# A minibinder against CueR: design review

An exposed phenylalanine, flanked by arginines and lysines, marked the binding site on CueR, a bacterial helix-turn-helix transcriptional regulator.

Target sequence: MPEQFWTVGELAAELGTTARALRFYEDKGLIAPKRAGQTRIYDHRDRARLLLILRGKRLGFSLREIREWLSLYEGEVDRPSRTRNWLERIDQRIRRLEQQRRDLDRTLAELAELRAQALARLAGCGAEAAAATPPLLPSSPEASASADGR

Starting binder sequence: MEFSFDAEELEREVAEAFREALRSGEYDEYPEDEDDFAEFGLDFFEAYFSSLLSNGVITYRSEEELRAIEDFIWDIIKEEYEEFYRQVQGQ

The 91-residue binder faced that phenylalanine, target Phe24, with its second and third helices. Each round mutated the best design so far, called the parent. All structures and outcomes here were computed, and none was verified by experiment.

## Round 1

Ala38Gly, Glu46Asp and Glu70Gln were made together. Binder Ala38 had rested on target Phe24, Glu46 had bonded to target Thr18 and Lys57, and Glu70 had grazed target Ala19 and Arg20.

Under these mutations, the predicted interface became far weaker, and the parent was kept. No reliable pose emerged, so contacts could not explain the loss, though glycine may have destabilized helix 2.

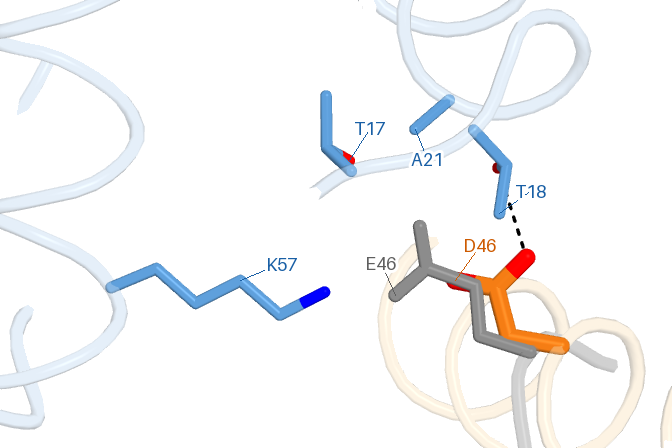
Glu46Asp, with the old side chain gray, the new one orange, and target Thr17, Thr18, Ala21 and Lys57 blue. Here and below, any dashes link polar atoms that lie close in one sampled model; some don't hold up in repeat predictions, and the text doesn't count them.

## Round 2

Ala38Ser added a hydroxyl to the small helix 2 side chain lying against target Phe24.

The modelled complex held about as well as before, and the parent stayed. Ser38 kept the ring contact and hydrogen-bonded to target Lys28. Other contacts formed too, but binder Asp36 lost its bond to the target Leu63 backbone, so gains and losses may have cancelled.

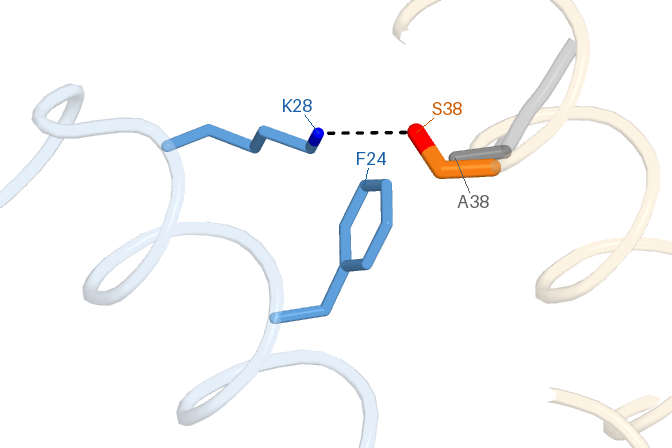
Ala38Ser beside target Phe24 and Lys28.

## Round 3

Arg67Gln and Glu70Gln neutralized two residues on binder helix 3. The arginine had leaned on target Ala19, while the glutamate had scarcely reached the target.

With both in place, predicted binding was stronger, and this variant became the parent. Gln67 stayed on Ala19, while Gln70 met target Thr18 and hydrogen-bonded to the target Arg20 backbone. Binder Glu39 and Phe45 also gained contacts. Removing a positive charge near the target's arginines may have helped, but neither mutation was tested alone.

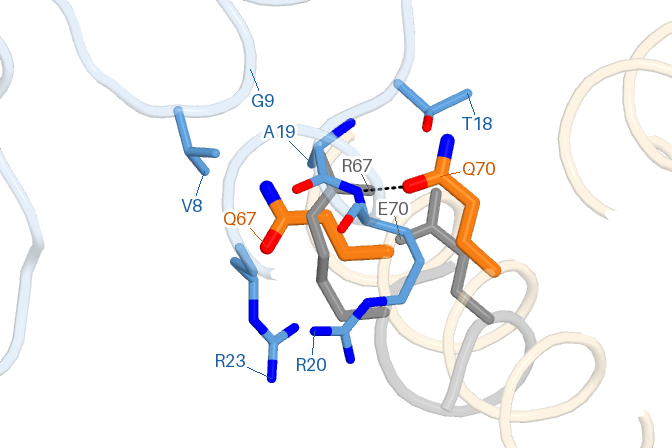
Arg67Gln and Glu70Gln near target Thr18, Ala19, Arg20 and Arg23.

## Round 4

Glu46Gln removed the charge from a helix 2 residue that hydrogen-bonded to Thr17 and Thr18 in a target loop.

Benchmarked against the parent, the variant ranked about equally for predicted binding and was not adopted. Gln46 kept both bonds, suggesting that reach and hydrogen bonding mattered more here than charge.

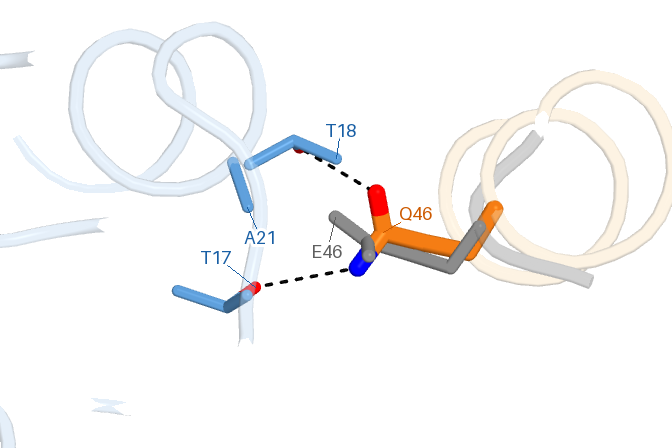
Glu46Gln beside target Thr17, Thr18 and Ala21.

## Round 5

Phe18Thr in binder helix 1 accompanied Gly41Ala and Leu42Met in helix 2. Only Leu42 had steadily touched the target, at Ala21, Phe24 and Tyr25.

Under these mutations, the computed interface became stronger, and all three were carried forward. Met42 lay across target Arg20, Ala21 and Phe24, and binder Asp36 gained a bond to the target Arg64 backbone. The other two positions still made no lasting contact. Flexible methionine may have fitted better, or alanine may have steadied the helix; their contributions were not separated.

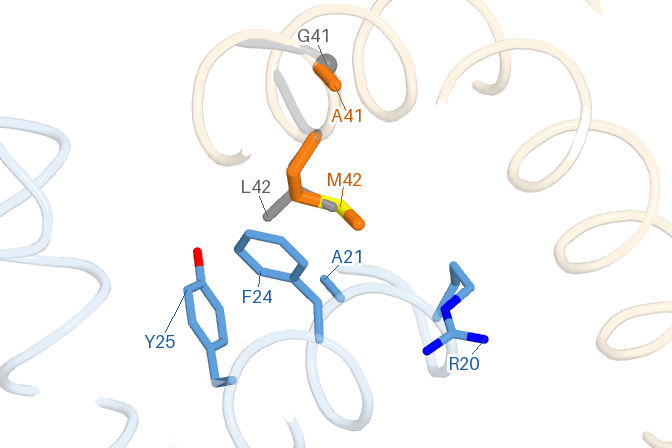
Leu42Met and Gly41Ala with target Arg20, Ala21, Phe24 and Tyr25.

## Round 6

Asp36Ser, Glu46Ser and Glu63Asp shortened three binder acids. On the target, these had respectively engaged the Leu63 and Arg64 backbone, the loop threonines, and Gly9.

Owing to these mutations, the modelled complex weakened, and the parent was retained. Ser36 only brushed Arg64, Ser46 had no steady partner, and Asp63 hardly reached Gly9. The shorter side chains probably could not span the same gaps.

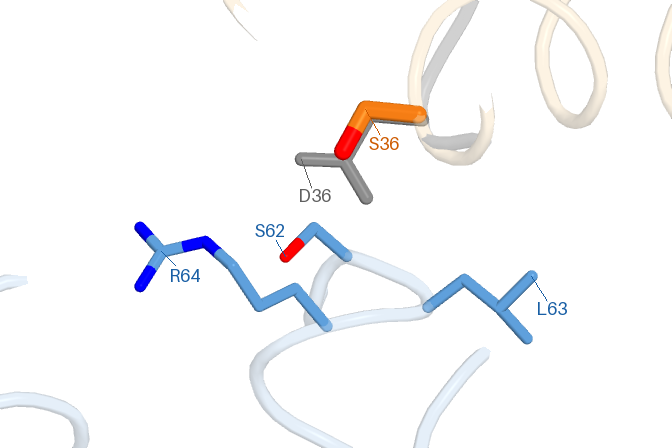
Asp36Ser near target Ser62, Leu63 and Arg64.

## Round 7

Glu63Pro and Asp71Ser altered binder helix 3, where Glu63 had touched target Gly9 and Asp71 had formed salt bridges with target Arg20 and Arg23.

With the pair in place, predicted binding was far weaker than for the parent, which was kept. Pro63 made no steady contact, and Ser71 merely grazed Arg20. Losing both salt bridges was a likely cause, although proline may also have distorted the helix.

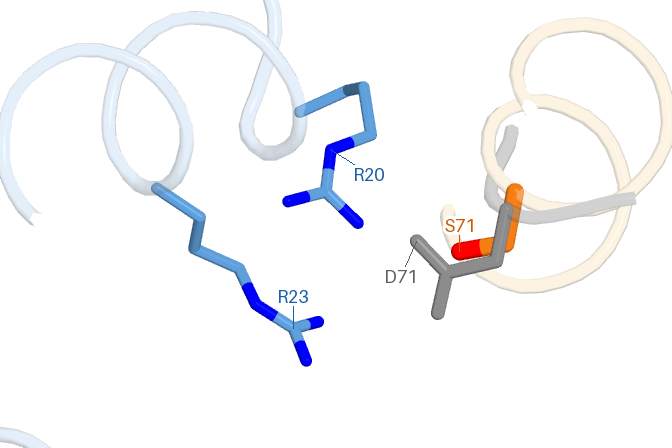
Asp71Ser beside target Arg20 and Arg23.

## Round 8

Glu39Arg, Asp43Lys and Asp71Arg reversed three binder charges. Glu39 and Asp43 had paired with target Lys57, and Asp71 with target Arg20 and Arg23.

Against the parent, the variant ranked far lower for predicted binding and was dropped. It could not be placed on the target with confidence. Repulsion between the new positive charges and the basic site was a plausible reason.

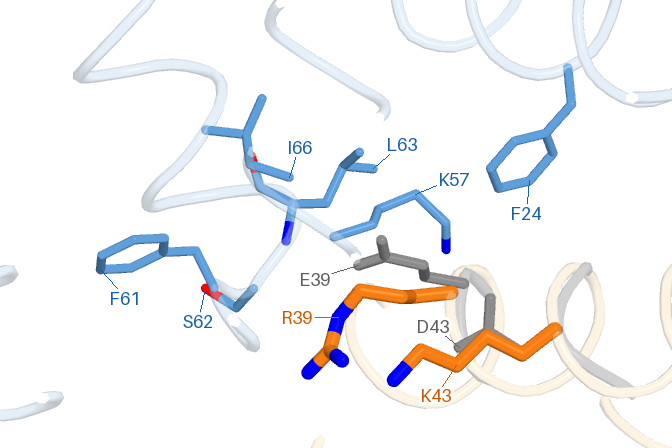
Glu39Arg and Asp43Lys, overlaid on the parent's pose, near target Phe24, Lys57 and Leu63.

## Round 9

Glu39Leu put a hydrophobic side chain in place of an acid that had paired with target Lys57 and hydrogen-bonded to the target Leu63 backbone.

Under this mutation, the predicted interface became neither clearly stronger nor weaker, so the parent stayed. Leu39 nestled against target Phe24, Lys57 and Leu63. Nonpolar contact apparently made up for the lost polar bonds.

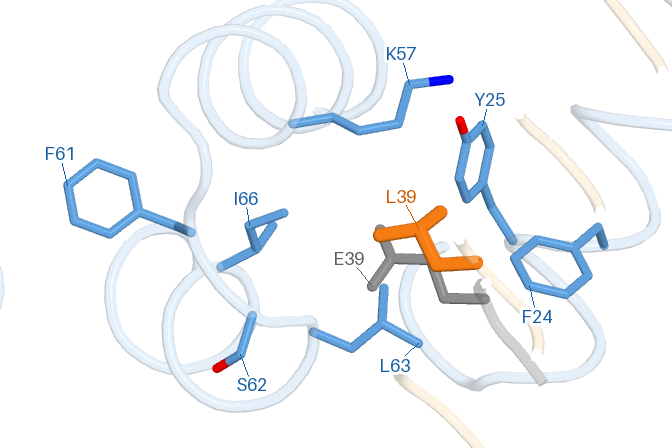
Glu39Leu among target Phe24, Tyr25, Lys57 and Leu63.

## Round 10

Glu46Tyr came with Gln67Arg, which restored the binder's original arginine. Glu46 had bonded to target Thr17 and Thr18, and Gln67 had rested on target Ala19.

Owing to the pair, the computed complex weakened greatly, and neither was kept. There was no trustworthy pose to inspect. Tyrosine may have crowded the target loop, and arginine may have undone part of the gain from round 3.

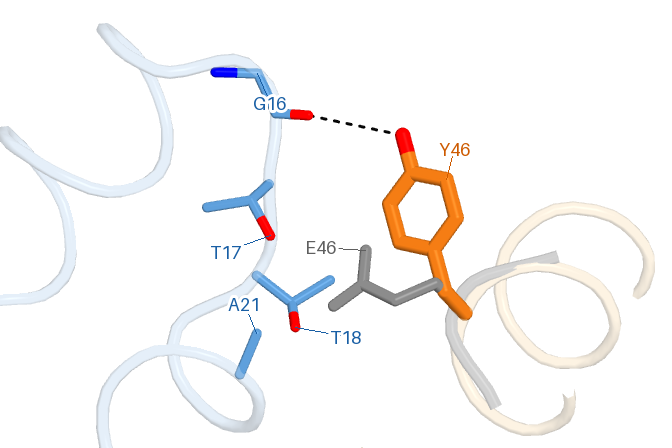
Glu46Tyr near target Gly16, Thr17, Thr18 and Ala21.

## Round 11

Glu39Asp removed one methylene from the helix 2 acid that engaged target Lys57 and Leu63.

With it in place, predicted binding was stronger, and the variant became the parent. Asp39 gave up the backbone bond to Leu63 but still touched that residue, kept the Lys57 salt bridge and added contact with target Phe24. It seemed to combine the charge pairing of glutamate with the ring contact seen for leucine.

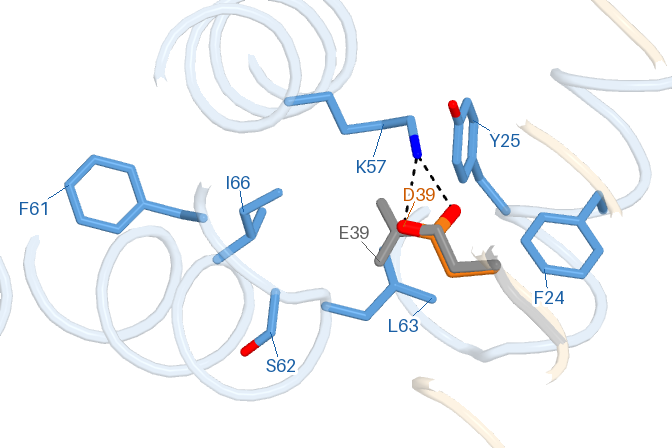
Glu39Asp among target Phe24, Tyr25, Lys57 and Leu63.

## Round 12

Asp39Glu restored the longer acid beside target Lys57, while Met42Asn replaced the side chain covering target Arg20, Ala21 and Phe24.

Compared with the parent, the variant ranked far lower for predicted binding and was set aside. Glu39 still paired with Lys57, and Asn42 hydrogen-bonded to target Arg20 and Tyr25, but binder Asp71 lost its bridge to Arg20. Beyond the reversal of round 11, the new polar bonds were probably a poor exchange for methionine's nonpolar cover.

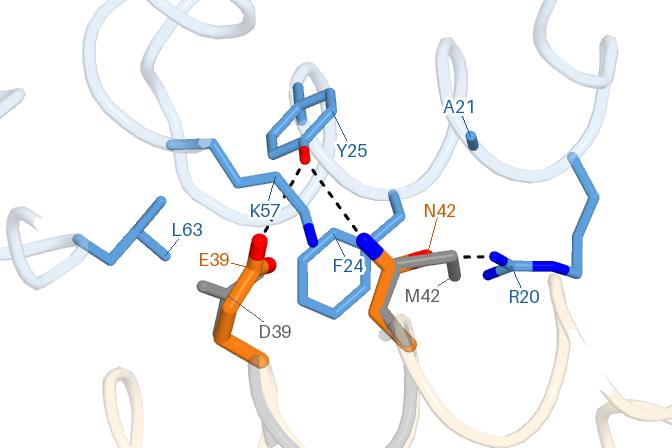
Met42Asn and Asp39Glu with target Arg20, Phe24, Tyr25 and Lys57.

## Round 13

Asp35Trp replaced a binder acid that bridged target Lys28 and Arg67. Trp74Glu replaced a binder ring lying against target Arg20 and Phe24.

Under these mutations, the modelled interface became far weaker, and the parent stood. Without a dependable pose, the cause remained open: lost salt bridges, lost aromatic contact, or both.

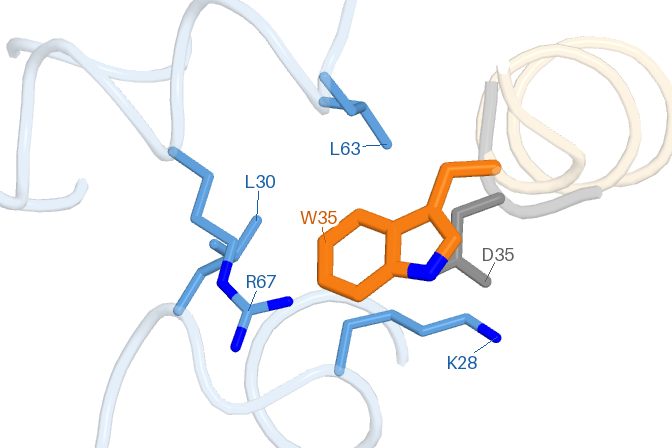
Asp35Trp near target Lys28, Leu30, Leu63 and Arg67.

## Round 14

Asp71Phe put an aromatic ring where the helix 3 acid had paired with target Arg20 and Arg23.

Owing to this mutation, the predicted complex weakened, and the aspartate was retained. Phe71 lay against both arginines, but that contact apparently could not replace two salt bridges, consistent with the serine variant in round 7.

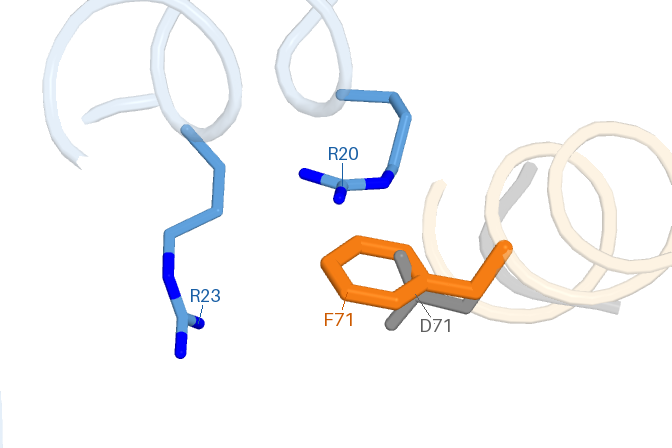
Asp71Phe beside target Arg20 and Arg23.

## Round 15

Asp39Tyr, Glu46Leu and Trp74Tyr were combined. On the target, the old residues had respectively engaged Phe24, Lys57 and Leu63; the loop threonines; and Arg20 and Phe24.

With all three in place, expected binding was far weaker, and the parent was kept. Tyr39 touched Lys57 without a salt bridge, Leu46 met Thr18 without hydrogen bonds, and Tyr74 held Arg20 but lost Phe24. Since leucine had been tolerated at position 39, lost charge there seemed unlikely to be the whole explanation.

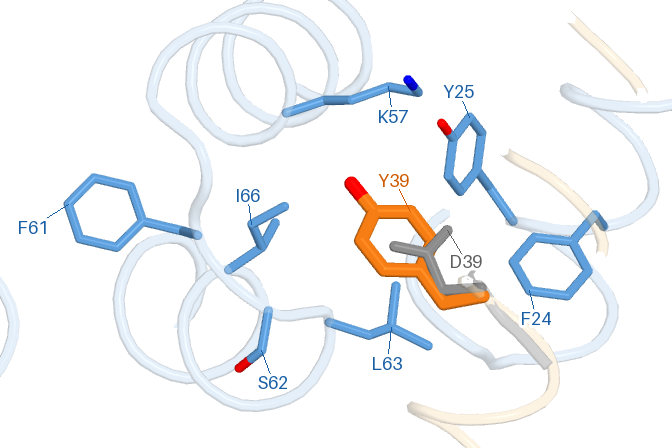
Asp39Tyr among target Phe24, Lys57, Ser62 and Leu63.

## Round 16

Met42Phe and Asp43Glu enlarged two helix 2 residues. Met42 had covered target Arg20, Ala21 and Phe24, and Asp43 had paired with target Lys57.

Benchmarked against the parent, the variant ranked far lower for predicted binding and was discarded. Both new residues kept those partners, but binder Phe45 left target Thr18, and binder Glu46 lost its bonds to both threonines. The extra bulk may have pushed helix 2 away from the loop.

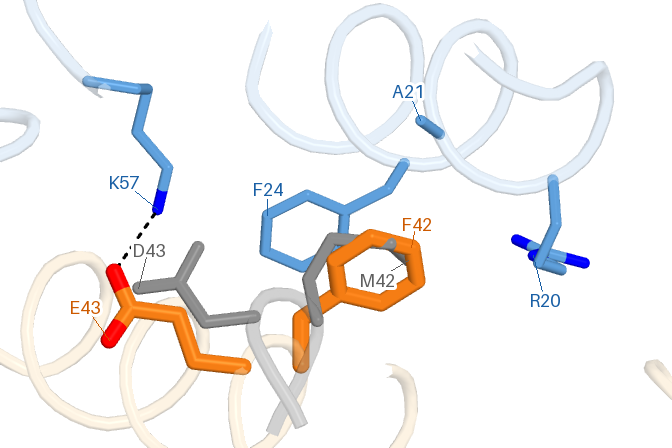
Met42Phe and Asp43Glu with target Arg20, Ala21, Phe24 and Lys57.

## The final design

The best design came from round 11 and carried Phe18Thr, Glu39Asp, Gly41Ala, Leu42Met, Arg67Gln and Glu70Gln. It ranked far above the start for predicted binding, with a confidently modelled interface.

Final binder sequence: MEFSFDAEELEREVAEATREALRSGEYDEYPEDEDDFADFAMDFFEAYFSSLLSNGVITYRSEEELQAIQDFIWDIIKEEYEEFYRQVQGQ

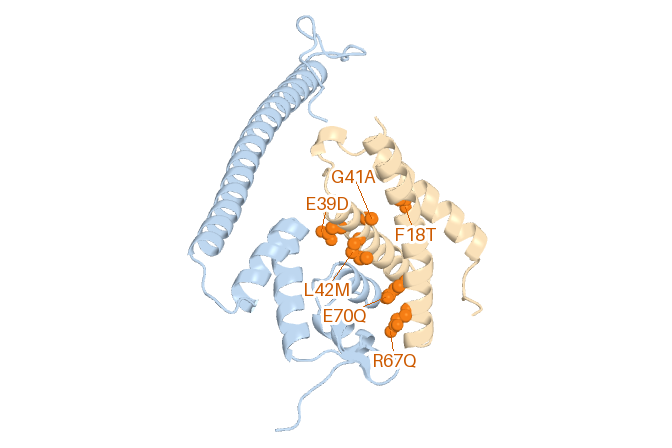
The whole final complex, with the target pale blue, the binder pale orange, and side chains that differ from the start as orange spheres.

## What this target wanted from a binder

The predictions favored a nonpolar center surrounded by acids. Binder Ala38, Met42 and Trp74 covered target Phe24. Around them, binder Asp35 paired with target Lys28 and Arg67, binder Asp39 and Asp43 with target Lys57, and binder Asp71 with target Arg20 and Arg23. Single mutations supported aspartate at positions 39 and 71 most directly.

At the target's threonine loop, the predictions favored a long hydrogen-bonding side chain, glutamate or glutamine, at binder position 46, with glutamines nearby at 67 and 70. Position 38 accepted alanine or serine.

They disfavored removing the acid at binder position 71. Positive charges facing the basic site, asparagine or phenylalanine at 42, short or hydrophobic residues at 46, and replacement of Trp74 also fared poorly, but only appeared alongside other mutations, so those cautions were less certain.